The target, a phage protein or possibly one domain of it, had this sequence: MTSAIKISEKDKVFQIATEAGWVERTGMQVTIDEIGFAIYPERTLTQVFLHVNEISSGASLLNYPINLIDFLDVTTRNTAIEFYKDKVIPLIQKKIEANGLDKFRKEVEKAKSYMLEKYGERPKIKDFEEELK

The starting binder, a 122-residue nanobody, had this sequence: QVQLQESGGGSVQPGGSLTLSCAASGYTSSIGVSGWFRQAPGKENEGVAAINNYYRLETYADSVKGRFTISRDNAKDTVYLRMNSLKPEDTAIYYCASKGNTSSYGSSLDYWGQGTQVTVSS

Modelled complex:
Amino acid sequence: MTSAIKISEKDKVFQIATEAGWVERTGMQVTIDEIGFAIYPERTLTQVFLHVNEISSGASLLNYPINLIDFLDVTTRNTAIEFYKDKVIPLIQKKIEANGLDKFRKEVEKAKSYMLEKYGERPKIKDFEEELK
Amino acid sequence: QVQLQESGGGSVQPGGSLTLSCAASGYTSSIGVSGWFRQAPGKENEGVAAINNYYRLETYADSVKGRFTISRDNAKDTVYLRMNSLKPEDTAIYYCASKGNTSSYGSSLDYWGQGTQVTVSS
């Protein structure tokens, strides 16, 4: 059964659990099979990744390494949507399909309970507001 | 519509430093990503570094990581490439390039500068 992919109208400010507590990251909300995912860029010392977290739990799902060409392909939110549909969303769907949707949902609920107990209530997700440079 | 002009090239000994500038003029508010590329004699053009206005991040080719830093001064519409610990293999013509916010996904870079020579030799 094919499910709808829904992309939020605006970028969001998400909360990611780290050893230092909840940390804000700006990215895109994508809903697949009624499960919400955050896709956001993150830089290490050596490389940029697109990190994908499941929103309700804050749990990490995968990291997509961005090479220089991928980096140049995205200039706006609309071109980011095209890139994500082309390169990232299929990987998320593979993760869901690997064990089936029912088992994936059960793992999400388990992670959600774990994160709540360990880190407390996640702060609210909010719309990203444009800022002056 | 957007014009790019590089400056700051020159000759330096191994281990030396140079800073390249890429001044943009015209409809510069439409620029979404800027980068530096280089082409050594007899070699293909390769990407060196890029700075992305949507992601608000920079990235680098493996060969220059830790040595080169890309930065942007929005007030001057100028992108810089600070090059430290230069090696003979960094010898190349360096080009500034950019892509606009209206460009299609997967399209080529829209604007290119004329290039500036960097020579690293003892």
């Amino acid at each position: 059964m094919t499910s709808a992919i829904k992309i939020s109208e605006k970028d969001k400010v998400f909360q990611i659990a780290t050893e230092a507590g909840w940390v804000e990251r700006t990215g895109m909300q994508v809903t697949i099979d009624e499960i919400g995912f955050a896709i956001y860029p993150e830089r290490t010392l050596t490389q940029v990744f697109l990190h994908v977290n499941e929103i309700s739990s804050g749990a990490s799902l995968l990291n997509y390494p961005i090479n220089l060409i991928d980096f140049l392909d995205v200039t706006t939110r609309n071109t980011a949507i095209e890139f994500y549909k082309d390169k990232v969303i299929p990987l998320i769907q593979k993760k869901i399909e690997a064990n089936g949707l029912d088992k994936f949902r059960k793992e999400v609920e388990k992670a959600k309970s774990y994160m709540l107990e360990k880190y407390g209530e996640r702060p609210k997700i909010k719309d990203f507001e444009e800022e002056l440079k | 519509q957007v014009q790019l002009q590089e400056s700051g090239g020159g000759s330096v000994q191994p281990g030396g430093s140079l800073t390249l500038s890429c001044a943009a003029s015209g409809y510069t508010s439409s620029i979404g990503v800027s980068g530096w590329f280089r082409q050594a004699p007899g070699k293909e053009n390769e990407g060196v570094a890029a700075i992305n206005n949507y992601y608000r991040l920079e990235t680098y080719a493996d060969s220059v990581k830790g040595r080169f830093t890309i930065s942007r001064d929005n007030a001057k519409d100028t992108v810089y490439l600070r090059m430290n610990s230069l090696k003979p293999e960094d010898t190349a013509i360096y080009y500034c390039a950019s892509k606009g916010n209206t460009s299609s996904y997967g399209s080529s870079l829209d604007y290119w500068g004329q290039g500036t020579q960097v020579t690293v030799s003892s």

The site centred on the target's helical and loop residues from Leu68 to Asp86, bordered by a strand carrying Pro41 and Arg43. The nanobody's second binding loop, CDR2, lay over the target's Phe71 and Val74, CDR1 touched Leu72 and Thr75, and CDR3 reached Asp73 and Asp86. Residues are numbered sequentially along each chain, not by an antibody scheme.

All structures and binding effects here were predicted by computation, and none was measured. Each mutant was built from the best design so far, the incumbent, and compared with it.

## Mutant 1: positions 33, 53 and 105

The binder received isoleucine in place of Val33, serine in place of Asn53 and arginine in place of Tyr105. Val33 had touched the target's Leu72 and Thr75, Asn53 had no stable partner, and Tyr105 had lain along Asp73, Thr79, Glu82 and Phe83, hydrogen bonding to Asp86.

Predicted affinity fell, and the starting design remained the incumbent. Ile33 additionally reached the target's Phe71, Ser53 stayed unengaged, and Arg105 formed salt bridges with Asp73 and Asp86. These apparently favourable contacts did not explain the decline.

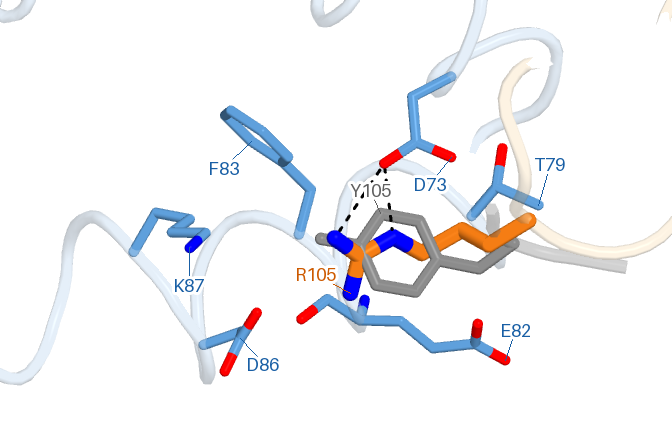
Arginine (orange) in place of the binder's Tyr105 (gray), with target residues including Asp73, Glu82 and Asp86 in blue. Here and below, any dashes link polar atoms that lie close in one sampled model; the description keeps to bonds found in a majority of the models.

## Mutant 2: positions 32 and 99

This mutant carried leucine in place of Gly32, which had grazed the target's Thr75, and arginine in place of Lys99, which had touched Thr75 and paired with Asp73.

It was expected to be a weaker binder. Leu32 rested on the target's Thr75, while Arg99 kept the salt bridge and added a hydrogen bond to the Leu72 backbone. However, the binder's Tyr54 lost its bond to the target's Asp11, so the added bulk may have shifted neighbouring contacts.

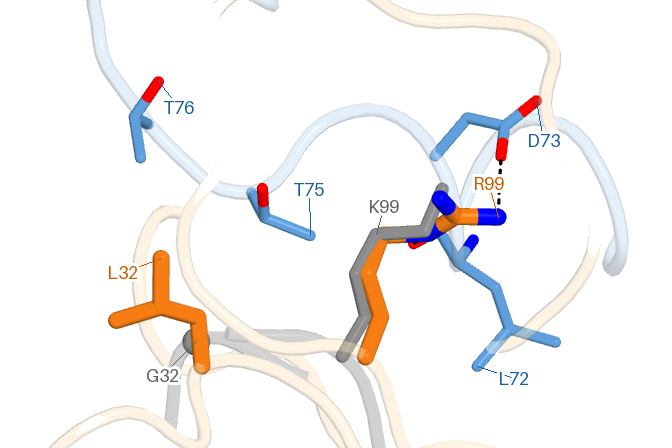
Leucine in place of Gly32 and arginine in place of Lys99, near the target's Leu72, Asp73 and Thr75.

## Mutant 3: positions 101 and 105

CDR3 received lysine in place of Asn101, which had touched the target's Thr76, and arginine in place of Tyr105, the hydrogen-bond partner of the target's Asp86.

Predicted affinity rose, and this mutant became the incumbent. Lys101 still touched the target's Thr76, Arg105 bridged Asp73 and Asp86, and the binder's Gly106 backbone bonded to Asp73. A positive charge between two carboxylates was a plausible source of the gain, although neither substitution was tested alone.

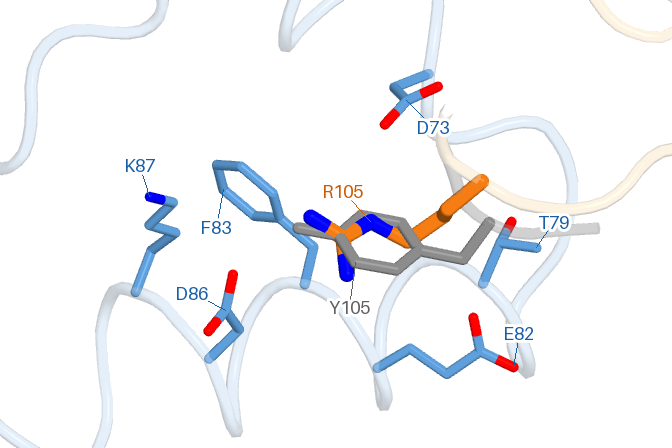
Arginine in place of Tyr105, beside the target's Asp73, Phe83 and Asp86.

## Mutant 4: position 104

The single substitution was arginine in place of Ser104, a CDR3 residue with no lasting target contact.

Predicted affinity was essentially unchanged, and the incumbent stayed. Arg104 only brushed the target's Asp73, suggesting that extra positive charge helped little without a close partner.

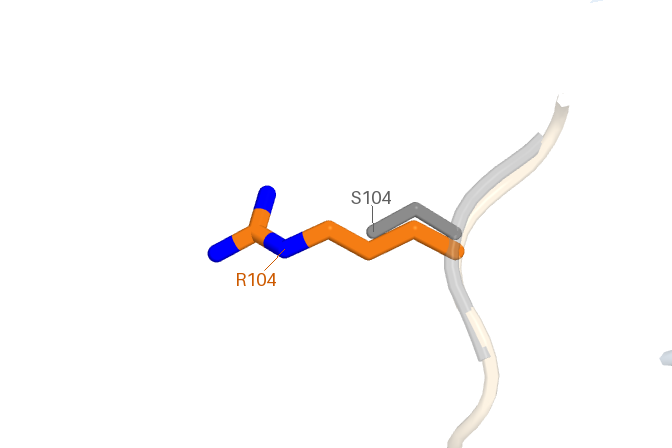
Arginine in place of Ser104, with no target residue near enough to be drawn.

## Mutant 5: positions 54 and 101

Here the binder had asparagine in place of Tyr54 and glutamate in place of Lys101. The tyrosine had bonded to the target's Asp11 and lain against Val74, Thr76, Arg77 and Ala80, while the lysine had touched Thr76.

Predicted affinity fell sharply, and no reliable binding arrangement emerged. Losing the ring's broad surface, or bringing negative charge toward an acidic region, could have been responsible.

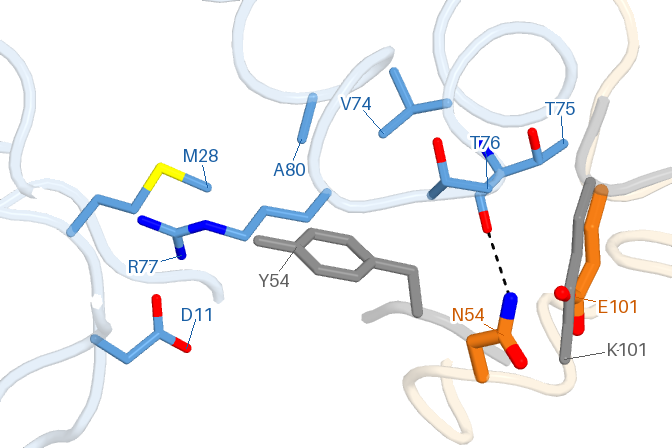
Asparagine in place of Tyr54 and glutamate in place of Lys101, with the target's Asp11, Val74, Thr76 and Arg77.

## Mutant 6: position 33

Isoleucine in place of Val33 was now tried alone, where the valine had met the target's Leu72 and Thr75.

The mutant was expected to be a much weaker binder. Ile33 kept both contacts and added the target's Phe71, but the binder's Ala50, Tyr55 and Leu57 lost touch with the target's Leu72, Ile66 and Glu42, respectively. CDR2 may have been displaced in this background, though the contacts hardly explained so large a loss.

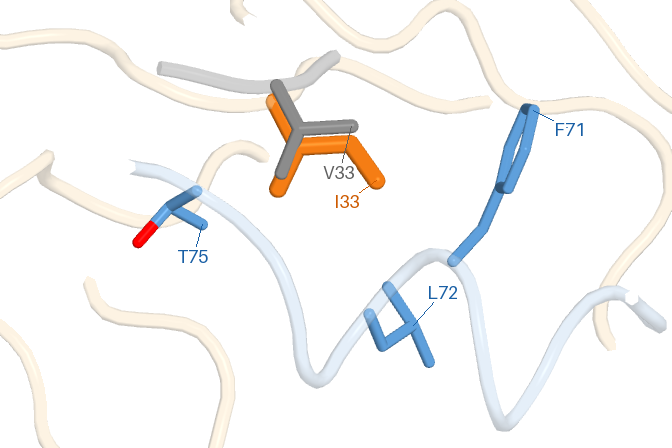
Isoleucine in place of Val33, facing the target's Phe71, Leu72 and Thr75.

## Mutant 7: positions 33 and 54

The substitutions were lysine in place of Val33, beside the target's Leu72 and Thr75, and phenylalanine in place of Tyr54, removing the hydroxyl from the residue bonded to the target's Asp11.

Predicted affinity decreased greatly, and the complex could not be modelled with confidence. Burying a charge against leucine is generally costly, which made Lys33 a suspect, but the missing hydroxyl could not be excluded.

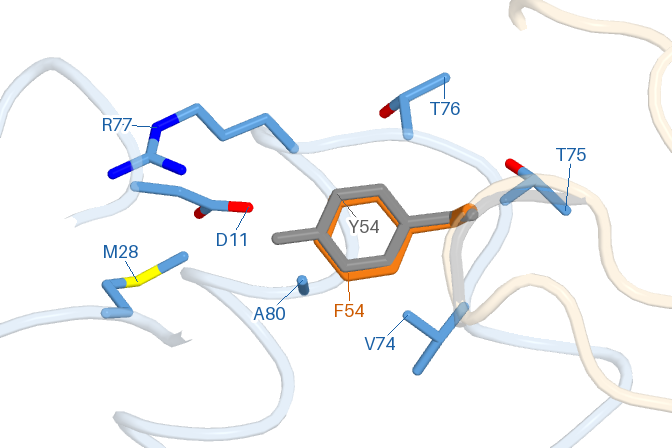
Phenylalanine in place of Tyr54, with the target's Asp11, Val74, Arg77 and Ala80.

## Mutant 8: position 103

This mutant had aspartate in place of Ser103, which had made only glancing contact with the target's Thr75 and Thr79.

It was expected to be a stronger binder and took over as incumbent. Asp103 hydrogen bonded to the target's Thr76 and Asn78, and the binder's Thr102 backbone bonded to Thr75. The carboxylate probably anchored CDR3 at the start of a target helix, a setting that often suits negative charge. The gain came even though the binder's Tyr54 lost its bond to the target's Asp11.

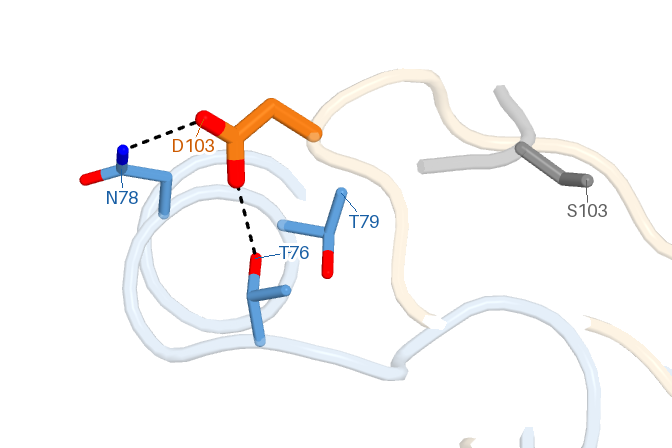
Aspartate in place of Ser103, near the target's Thr76, Asn78 and Thr79, with the old binder overlaid on the new pose.

## Mutant 9: positions 54, 101 and 107

The binder received alanine in place of Tyr54, aspartate in place of Lys101 and asparagine in place of Ser107. Tyr54 had covered the target's Val74 through Arg77 and Ala80. Lys101 had skimmed Thr75 and Thr76, and Ser107 had skimmed Ile69, Leu72 and Asp73.

A steep decrease in predicted affinity followed. Ala54 held no stable contact, Asp101 remained peripheral, and Asn107 met the target's Leu72. Loss of the ring was the likeliest cause, although, as in mutant 5, it coincided with a charge reversal at binder position 101.

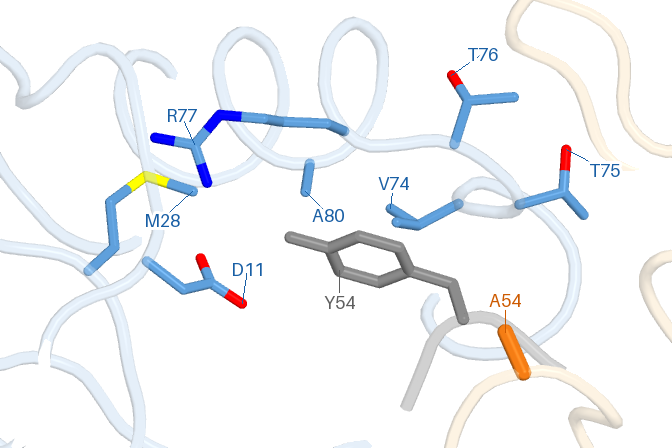
Alanine in place of Tyr54, with the target's Val74, Thr76, Arg77 and Ala80.

## Mutant 10: positions 58 and 109

This mutant combined lysine in place of Glu58, the salt-bridge partner of the target's Arg43, with asparagine in place of Leu109, which had rested on the target's Leu72.

Predicted affinity fell a long way. Lys58 barely reached the target's Arg43, and Asn109 had no steady partner. Replacing an ion pair with like charges and removing a hydrophobic contact could each have contributed.

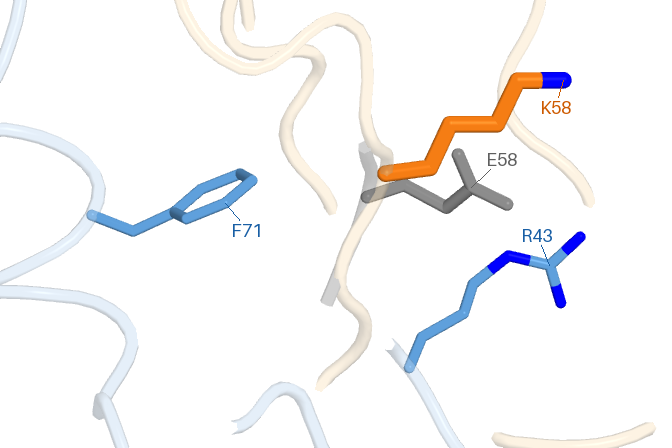
Lysine in place of Glu58, near the target's Arg43 and Phe71.

## Mutant 11: positions 57, 58 and 109

The substitutions were phenylalanine in place of Leu57, aspartate in place of Glu58 and glutamate in place of Leu109. Leu57 had touched the target's Pro41, Glu42, Val48 and Phe71, while Glu58 had paired with Arg43 and Leu109 had met Leu72.

This combination was expected to be a far weaker binder. Phe57 kept the same partners and Asp58 kept the salt bridge, but Glu109 lost the target's Leu72. Mutants 10 and 11 both made binder position 109 polar, and both lost the bond from Asp103 to the target's Thr76, hinting that the leucine helped seat CDR3.

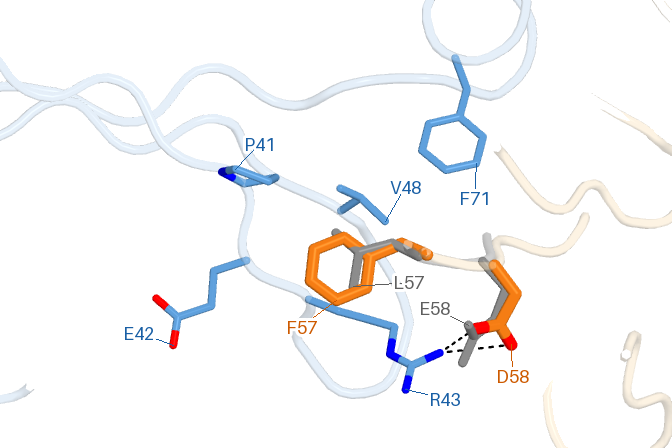
Phenylalanine in place of Leu57 and aspartate in place of Glu58, beside the target's Pro41, Arg43, Val48 and Phe71.

## Mutant 12: positions 33, 55 and 104

The binder received isoleucine in place of Val33, tryptophan in place of Tyr55 and arginine in place of Ser104. Val33 had touched the target's Leu72 and Thr75, Tyr55 had sat among Pro41, Leu50, Ile66, Phe71 and Val74, and Ser104 had grazed Thr79.

Predicted affinity increased, making this the new incumbent. Trp55 gave up the target's Phe71 but added Asp70, Phe83 and a hydrogen bond to Tyr84, while Ile33 and Arg104 kept their predecessors' contacts. The larger indole may have filled this mostly hydrophobic pocket better, though its effect was not isolated. Ile33, costly in mutant 6, was evidently tolerable in this setting.

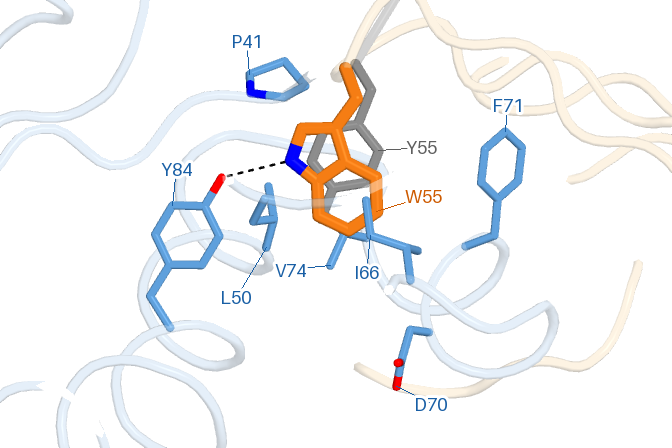
Tryptophan in place of Tyr55, among the target's Pro41, Leu50, Ile66, Val74 and Tyr84.

## Mutant 13: position 100

CDR3 received asparagine in place of Gly100, which had lain just within reach of the target's Thr75.

Predicted affinity held level, so the incumbent was retained. Asn100 touched the same target residue just as lightly, and its amide apparently found nothing to bond with.

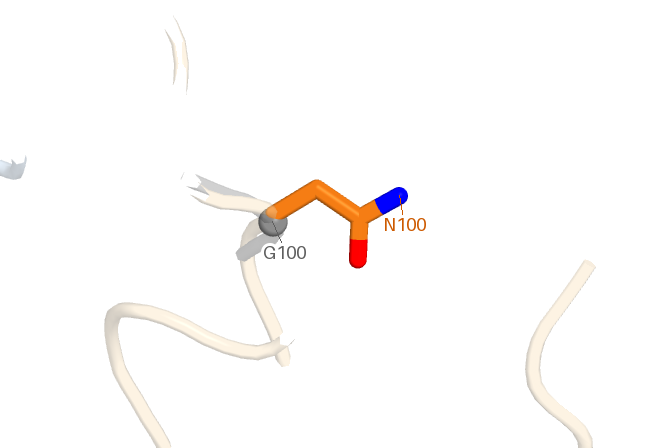
Asparagine in place of Gly100, with no target residue close enough to show.

## Mutant 14: positions 51 and 102

This mutant had leucine in place of Ile51, which had brushed the target's Phe71, and asparagine in place of Thr102, whose backbone had bonded to the target's Thr75.

Predicted affinity decreased. Leu51 remained marginal, Asn102 lost the bond, and the binder's Ile33 left the target's Leu72 and Thr75. Since any of these side chains leaves the backbone able to bond, a shift in loop position was the likely explanation.

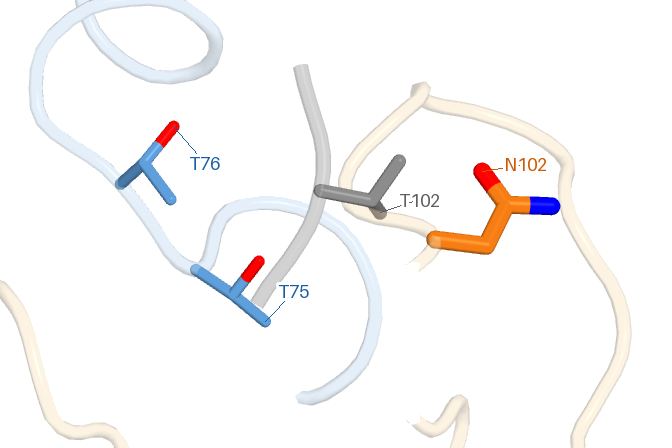
Asparagine in place of Thr102, near the target's Thr75 and Thr76.

## Mutant 15: positions 32, 54 and 105

The substitutions were phenylalanine in place of Gly32, phenylalanine in place of Tyr54 and proline in place of Arg105. Gly32 had grazed the target's Thr75, Tyr54 had covered Val74 through Arg77 and Ala80, and Arg105 had bridged Asp73 and Asp86.

The result was expected to be a weaker binder. Phe32 settled on the target's Thr75 and Phe54 kept all the tyrosine's contacts, but Pro105 held none. The lost salt bridges, together with the bond from the binder's Gly106 to the target's Asp73, offered the simplest explanation.

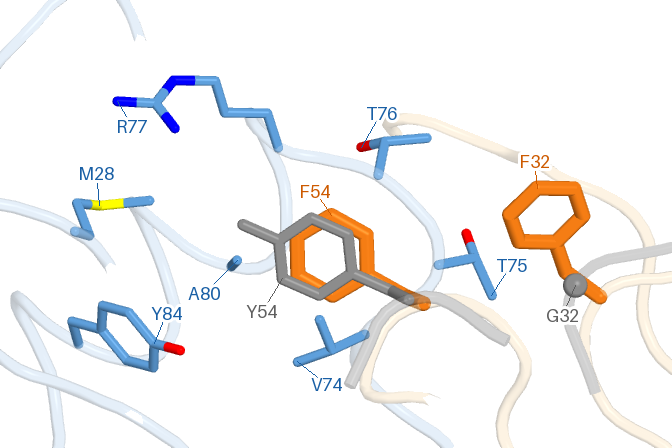
Phenylalanine in place of both Gly32 and Tyr54, near the target's Val74, Thr75, Arg77 and Ala80.

## Mutant 16: position 100

The only change was proline in place of Gly100, at the fringe of the target's Thr75.

Predicted affinity neither rose nor fell appreciably, and the incumbent stood. Pro100 made the same faint contact, suggesting that the loop did not need glycine's flexibility here.

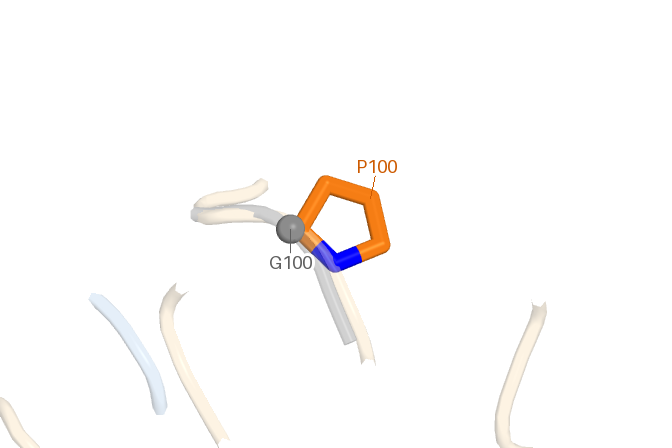
Proline in place of Gly100, with no target residue within drawing range.

## Mutant 17: positions 103 and 104

The binder received histidine in place of Asp103, which had bonded to the target's Thr76 and Asn78, and proline in place of Arg104, which had skimmed Thr79.

Predicted affinity fell steeply. His103 made neither bond, Pro104 had no stable contact, and the binder's Thr102 lost its bond to the target's Thr75. This largely undid the network gained in mutant 8, supporting an anchoring role for aspartate, although proline may also have distorted the loop.

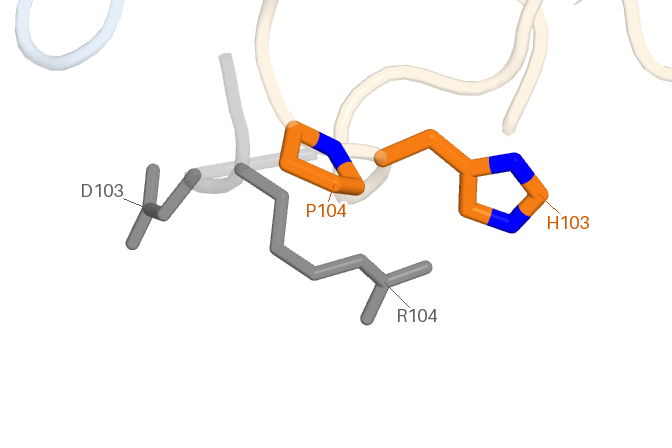
Histidine in place of Asp103 and proline in place of Arg104, with the old binder overlaid on the new pose and no target residue near enough to draw.

## Mutant 18: position 33

CDR1 received phenylalanine in place of Ile33, which had touched the target's Leu72 and Thr75.

Predicted affinity stayed about the same, and the incumbent was kept. Phe33 retained the target's Leu72 and gained Leu68 and Phe71 but lost Thr75, while the binder's Ala50 lost Phe71. The ring seemed to exchange contacts without a net benefit.

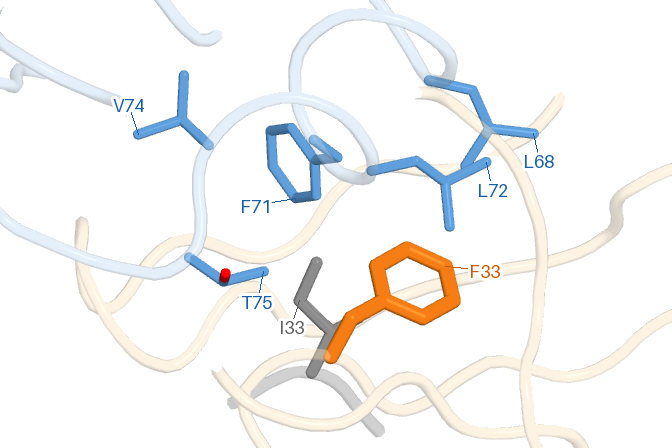
Phenylalanine in place of Ile33, beside the target's Leu68, Phe71 and Leu72.

## The design and its target

Mutant 12 was the best design overall. It differed from the start by Ile33, Trp55, Lys101, Asp103, Arg104 and Arg105, and was expected to be a much stronger binder, with a confidently modelled interface.

Its sequence was: QVQLQESGGGSVQPGGSLTLSCAASGYTSSIGISGWFRQAPGKENEGVAAINNYWRLETYADSVKGRFTISRDNAKDTVYLRMNSLKPEDTAIYYCASKGKTDRRGSSLDYWGQGTQVTVSS

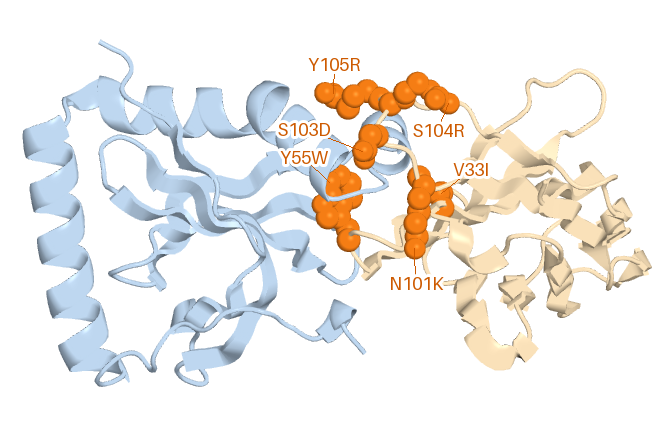
The final complex, with the target in pale blue, the binder in pale orange and the side chains that differ from the start as orange spheres.

The predictions favoured a binder that covered the target's hydrophobic centre with CDR2. That meant an aromatic ring at binder position 54 against the target's Val74 to Ala80, tryptophan at 55 in the pocket lined by Pro41, Leu50 and Ile66, and leucine at 57 over Val48 and Phe71. The binder's Asn52 bonded to the target backbone at Phe71 and Val74. Hydrophobic residues suited binder positions 33 and 109, near the target's Leu72, although the best size at 33 depended on context.

Around this centre, the predictions favoured polar groups with definite partners: the binder's Asp103 for the target's Thr76 and Asn78, Arg105 for Asp73 and Asp86, and Glu58 for Arg43. Only the benefit of Asp103 was established by a single substitution. The changes tried alone at binder positions 100 and 104 made little difference. The features to avoid, all inferred from combined substitutions, were a small residue at binder position 54, lysine at 33 or 58, an acid at 101, a polar residue at 109, and replacements at 102, 103 or 105 that broke CDR3's hydrogen bonds and salt bridges.